# Substitutions in a minibinder against a DUF2508 family protein

The binder covered a mostly helical surface of a DUF2508 family protein from Bacillota, where hydrophobic side chains lay among polar and charged ones beside a short loop. The 80-residue minibinder faced it with two helices and their connecting loop.

Target sequence: MSKSLAERFWEIAGRLLDDEDEESLSDLEEETKEELAAKVKSAKNEWLGAISYFNQAVEPELVDHAIISLQAAERKYMYWLKRLKSHAQSEQSAQS

Starting binder sequence: SSLPEAEKEAKQIINKAKLTIKKAKQMPDQNILQEILLTNMLGNVKGARAGLRAHGVESKELDDLIVEIKQLIKEAKAKQ

The two are predicted to dock like this:
């Protein structure tokens, strides 16, 4: 099983904390980050399930559906990644 | 397993591999997903080939798929 894109997102999210130089966001950032992290975690689990579904699929119609499901799960995951990165950039811009 | 069972499984894997390759080529900006799909298929295609070889049967189609899938995996990795 591979979830390398999901793992890369978690690495980026961890680095967002390291990039906070001039602003304490502990209370608000923790709530917002928690909400975004929950969305990312949910999308990661959906993506892992879609990978397992693809691995099990044999019938052509199920294989096609599994591949479509994987593409959708990746797009959903990338959407939340972009939201988290945009949130971090907005907070940094407000600080400067 | 019997030869007819190994041939049925090989046909199913060949069809899945061809569909997976077709779909992977339609997602050029999803190179990590391409690698995941193709790596899974490579294992399955090699397994089907081994299943036939246990009965003394060679398949050019499976051999060709292995070559193609390996190349596509290399290309997906290079674009990451």
């Amino acid at each position: 099983m591979s979830k390398s894109l999901a793992e890369r997102f978690w690495e980026i999210a961890g680095r967002l904390l390291d990039d906070e130089d001039e602003e304490s966001l502990s209370d608000l950032e923790e709530e917002t980050k928690e909400e975004l992290a929950a969305k990312v975690k949910s999308a990661k689990n959906e993506w892992l399930g879609a990978i397992s579904y693809f691995n099990q699929a044999v019938e052509p119609e199920l294989v096609d559906h599994a591949i479509i499901s994987l593409q959708a799960a990746e797009r959903k995951y990338m959407y939340w990644l972009k939201r988290l990165k945009s949130h971090a950039q907005s907070e940094q811009s407000a600080q400067s | 397993s019997s030869l007819p069972e190994a041939e049925k499984e090989a046909k199913q894997i060949i069809n899945k591999a061809k569909l997976t390759i077709k779909k992977a080529k339609q997602m050029p900006d999803q190179n990590i997903l391409q690698e995941i799909l193709l790596t899974n298929m490579l294992g399955n295609v090699k397994g089907a080939r081994a299943g036939l070889r246990a009965h003394g049967v060679e398949s050019k189609e499976l051999d060709d798929l292995i070559v193609e899938i390996k190349q596509l995996i290399k290309e997906a990795k290079a674009k990451q």

All structures and binding outcomes here were predictions, with no affinity measurements behind them. Each mutant was made from the best design so far and compared with it.

## L33->Y

Binder L33, in helix 2, rested against target L70 and Q71. The predicted effect of tyrosine on binding was unfavorable. The mutant could not be placed reliably, so a poorly accommodated hydroxyl was only a possible cause.

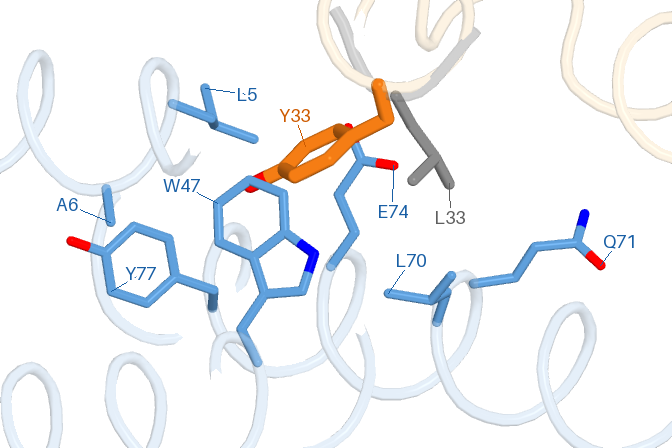
L33->Y overlaid on the earlier pose, with the old side chain gray, the new one orange and target residues, including L70, Q71 and E74, blue. Each close-up shows one of several predicted models, with close polar atoms joined by dashes; a bond that most other predictions lack is treated as absent in the text.

## K23->Y

Binder K23, in helix 1, formed a salt bridge with target D64 and touched target I67. The model said tyrosine left the interface about as strong. Y23 touched both residues and hydrogen-bonded to D64, which probably compensated for the lost salt bridge.

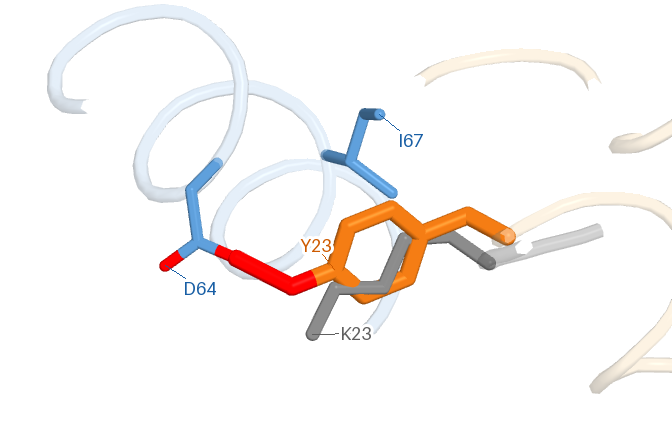
K23->Y beside target D64 and I67.

## L19->A

Binder L19, in helix 1, lay against target V63 and D64. Alanine was a predicted downgrade to binding. No dependable pose emerged, but a methyl group was probably too small to cover V63.

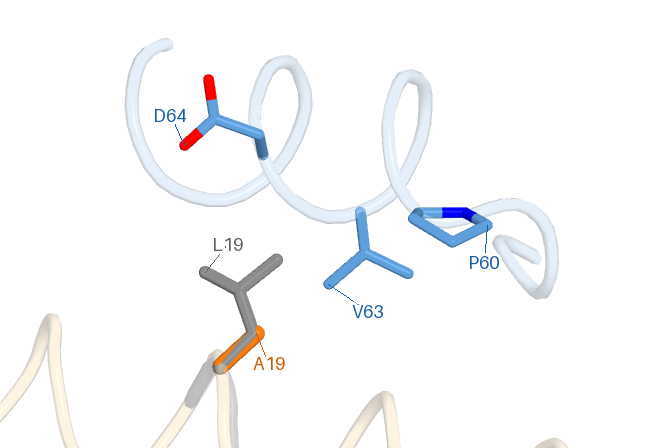
L19->A overlaid on the earlier pose, near target P60, V63 and D64.

## L33->K

Lysine replaced binder L33, the neighbor of target L70 and Q71. The mutant's modelled grip on the target loosened. Its placement was uncertain; like the tyrosine result, this suggested that polar groups were unwelcome beside L70.

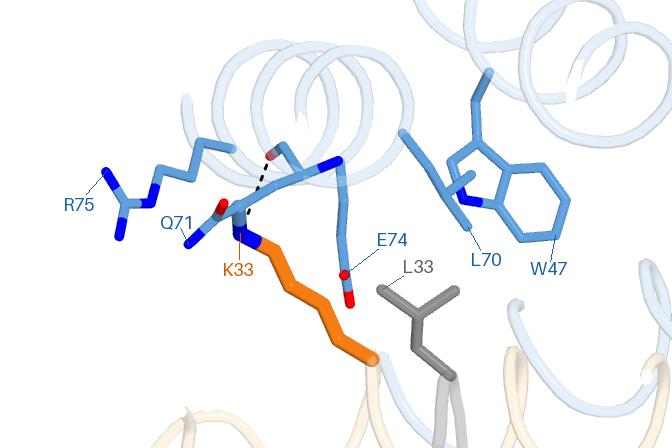
L33->K near target L70, Q71 and E74.

## N31->P

Binder N31, at the start of helix 2, had no lasting contact with the target. With proline, predicted binding went up, and the substitution was carried forward. P31 made no lasting contact either, although binder I36 now met target I51. Proline may have helped indirectly, by restraining the backbone where the helix began.

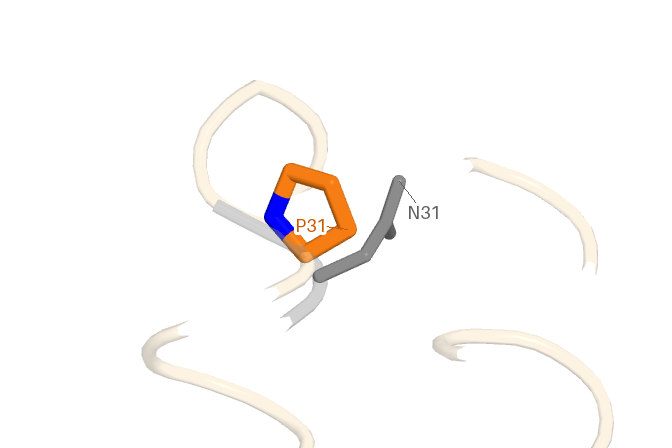
N31->P, with no target residue close enough to show.

## S59->N

Binder S59 sat in a loop away from the interface. The computed effect of asparagine on binding was essentially null. N59 also stayed clear of the target, which probably explained the tolerance despite some contact shifts elsewhere.

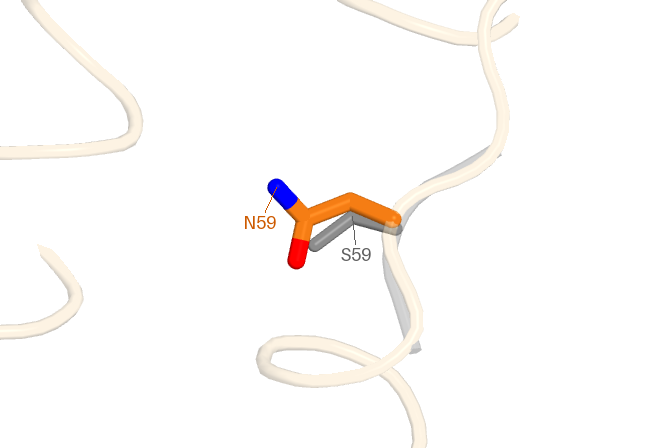
S59->N, with no target residue nearby.

## T20->W

Binder T20, in helix 1, sat against target F54. The model said tryptophan greatly weakened the interface. No trustworthy pose was found; the bulky indole probably could not fit where threonine had.

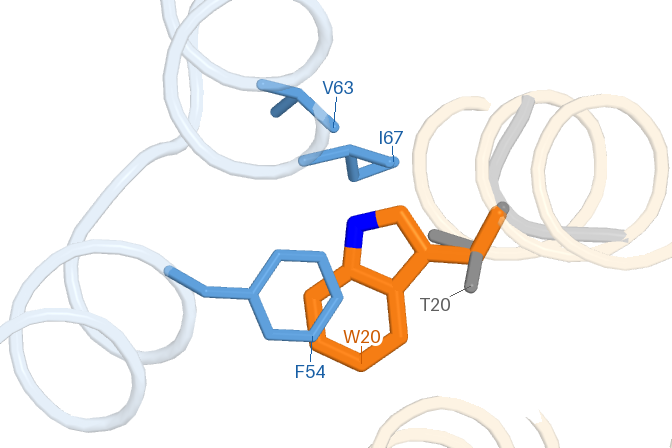
T20->W overlaid on the earlier pose, near target F54, V63 and I67.

## I32->E

Binder I32, in helix 2, had no consistent partner on the target. Glutamate was a neutral substitution for predicted binding. E32 only grazed target E74, apparently too lightly for their like charges to matter.

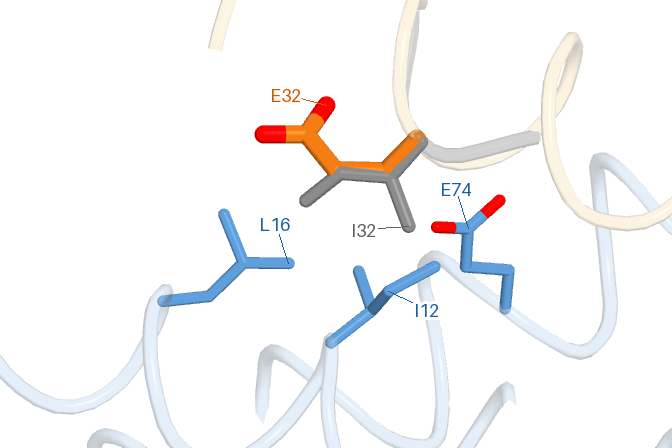
I32->E with target I12, L16 and E74.

## L37->E

Binder L37, in helix 2, nestled against target F54 and I67. With glutamate, the predicted grip loosened sharply. The mutant had no reliable pose, plausibly because burying a carboxylate against hydrophobic side chains was costly.

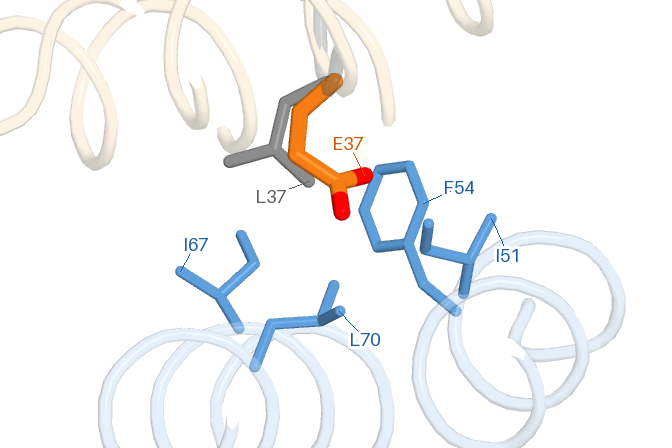
L37->E overlaid on the earlier pose, near target F54, I67 and L70.

## K23->L

Leucine replaced binder K23, which paired with target D64 and leaned on target I67. Predicted binding went down. L23 still touched both but could not bond to the carboxylate. Since tyrosine had been tolerated, a polar bond to D64 seemed to matter more than positive charge itself.

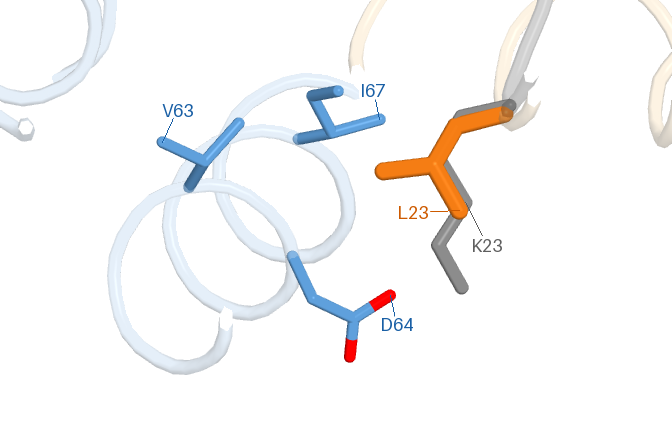
K23->L beside target V63, D64 and I67.

## Q30->I

Binder Q30, in the connecting loop, hydrogen-bonded to target Q71 in the best design so far. The predicted effect of isoleucine on binding was unfavorable. I30 merely brushed target Q71, E74 and R75. The lost hydrogen bond probably outweighed gains elsewhere, including a salt bridge from binder E35 to target R8.

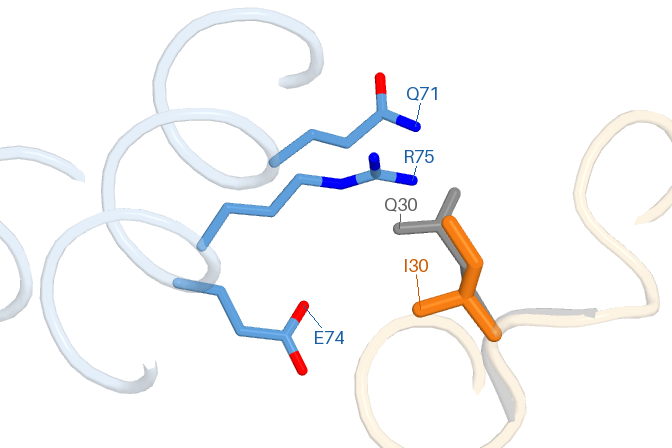
Q30->I near target Q71, E74 and R75.

## L33->F

Phenylalanine replaced binder L33, still against target L70 and Q71. This was a large upgrade to predicted binding, and the mutant became the best design so far. F33 kept those partners and reached target I67 and E74. Binder I32 also met target I12 and L16, while binder M27, I36 and N40 lost contacts. The ring probably filled the site better than leucine, without the burden of tyrosine's hydroxyl or lysine's charge.

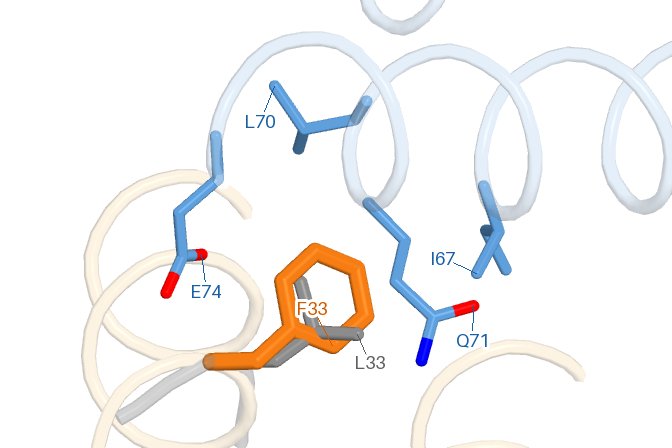
L33->F among target I67, L70, Q71 and E74.

## Q30->I with F33 present

The loop substitution was repeated on the new background, where binder Q30 still hydrogen-bonded to target Q71. The modelled grip loosened greatly. I30 lay against target E74 and M78, and binder I32 lost its new contacts. On both backgrounds, nonpolar contact seemed a poor replacement for glutamine's hydrogen bond.

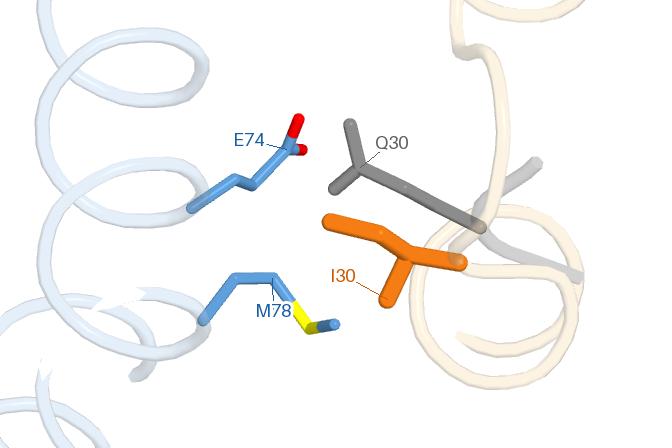
Q30->I beside target E74 and M78.

## K16->Y

Binder K16, in helix 1, hydrogen-bonded to the backbone of target F54, N55 and A57 and pressed against target F54 and V63. With tyrosine, predicted binding went down steeply. The pose was unresolved, but a rigid phenol probably could not mimic lysine's flexible reach to the carbonyls at the end of a target helix.

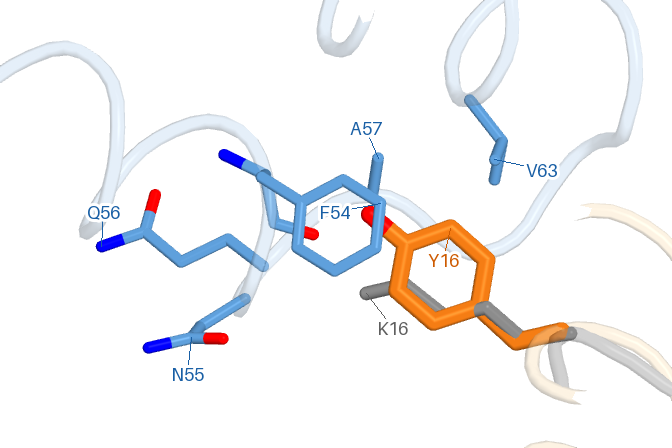
K16->Y overlaid on the earlier pose, near target F54, N55 and A57.

## I36->T

Binder I36, in helix 2, touched target F9 at this stage. The computed effect of threonine on binding was favorable, and the substitution was kept. T36 touched and hydrogen-bonded to target E74, which binder F33 released, while binder N40 regained target F54. A small hydroxyl-bearing side chain likely suited the nearby carboxylate better than isoleucine did.

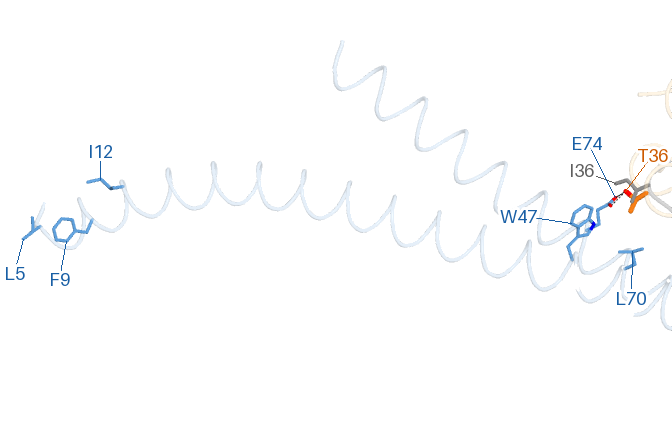
I36->T with target F9, L70 and E74.

## K16->F

Phenylalanine replaced binder K16, still bonded to the backbone of target F54, N55 and A57. The model said this weakened the interface. F16 lay against target F54, A57 and V63 but made no hydrogen bonds. Both aromatic substitutions thus pointed to lysine's ammonium group as the likely key.

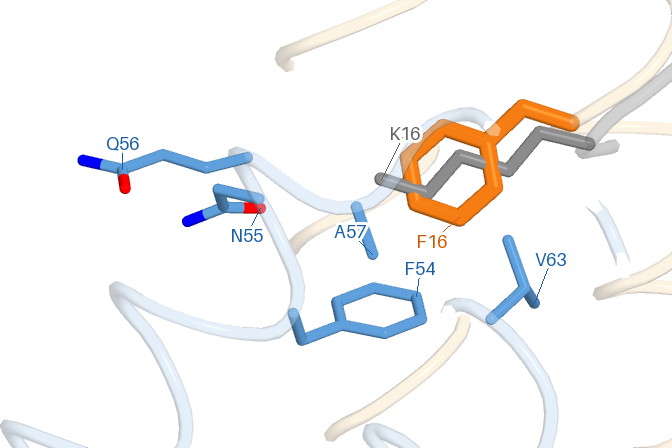
K16->F near target F54, A57 and V63.

## F33->S

Binder F33 covered target I67, L70 and Q71. Serine was a severe downgrade to predicted binding. S33 retained L70 and hydrogen-bonded to target E74, which binder T36 no longer held. New polar contacts, including a salt bridge from binder D29 to target R75, apparently could not repay the loss of the ring's packing.

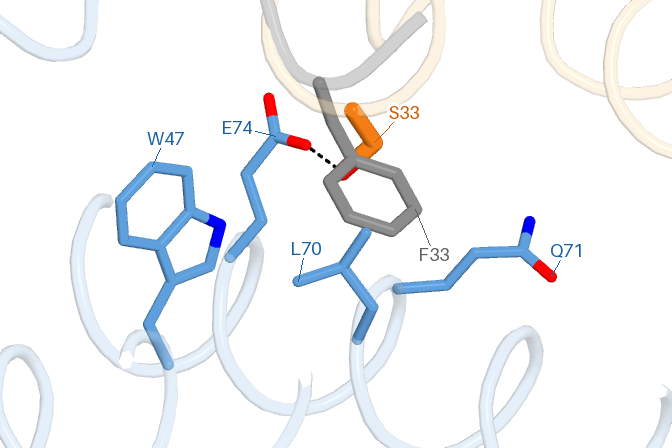
F33->S near target L70, Q71 and E74.

## I13->M

Binder I13, in helix 1, only skimmed target V58. With methionine, the predicted grip neither tightened nor loosened appreciably. M13 was just as peripheral, which probably explained the result, although binder N44 gained a hydrogen bond to target N55.

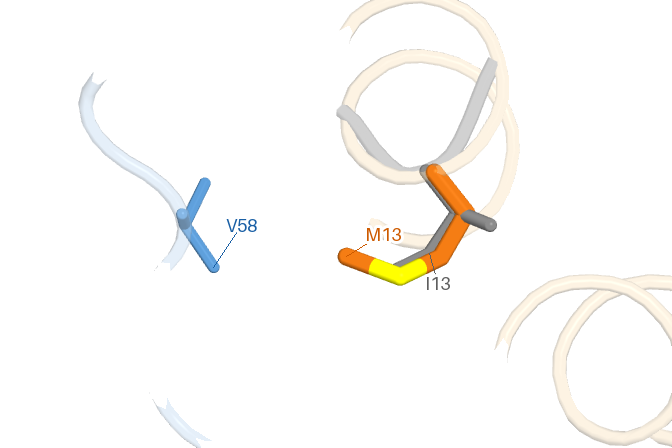
I13->M beside target V58.

## L37->F

Phenylalanine replaced binder L37 against target F54 and I67. Predicted binding went down sharply. F37 kept both partners and neighboring binder residues gained contacts, so the contacts did not explain the loss. The larger ring may have strained a site that leucine already filled.

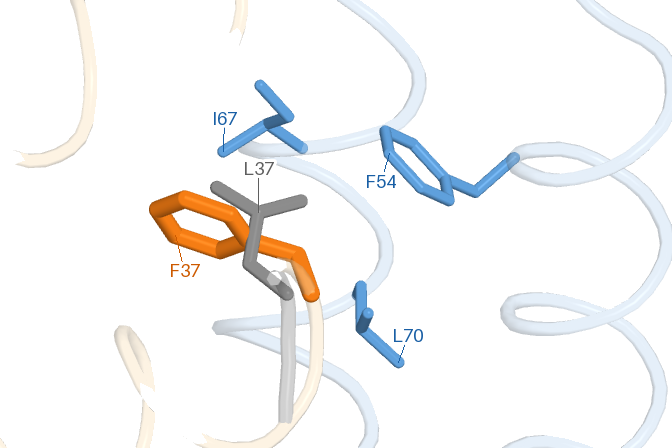
L37->F among target F54, I67 and L70.

## The final design

The best design overall combined N31->P, L33->F and I36->T. Its predicted binding was far better than that of the start, and its interface was modelled with confidence.

Final binder sequence: SSLPEAEKEAKQIINKAKLTIKKAKQMPDQPIFQETLLTNMLGNVKGARAGLRAHGVESKELDDLIVEIKQLIKEAKAKQ

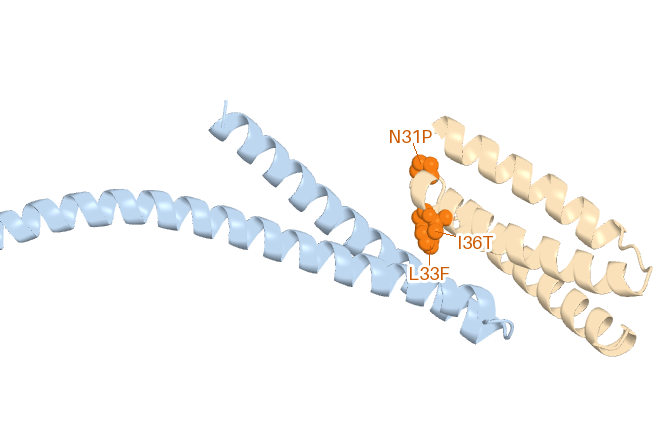
The final complex, with the target pale blue, the binder pale orange and the substituted side chains as orange spheres.

## What this target wanted from a binder

The predictions favored a closely fitted hydrophobic center over target F54, V63, I67 and L70. On the binder, that meant phenylalanine at 33, leucines at 19 and 37, and a small residue such as threonine at 20. Binder N40 and M41 also touched target F54, and binder Q12 met target V58, but these positions were never varied.

Around that center, the predictions favored specific polar partners: binder K16 for the target backbone at F54, N55 and A57; a hydrogen-bond donor at binder 23 for target D64; binder Q30 for target Q71 and R75; and binder T36 for target E74. Proline was preferred at binder 31, while binder positions 13, 32 and 59 tolerated the substitutions tried.

The changes to avoid in the binder, by these predictions, were extra bulk at 20 or 37, negative charge at 37, truncation at 19 and polar side chains at 33. Trading the polar bonds at 16, 23 or 30 for nonpolar contact was also disfavored.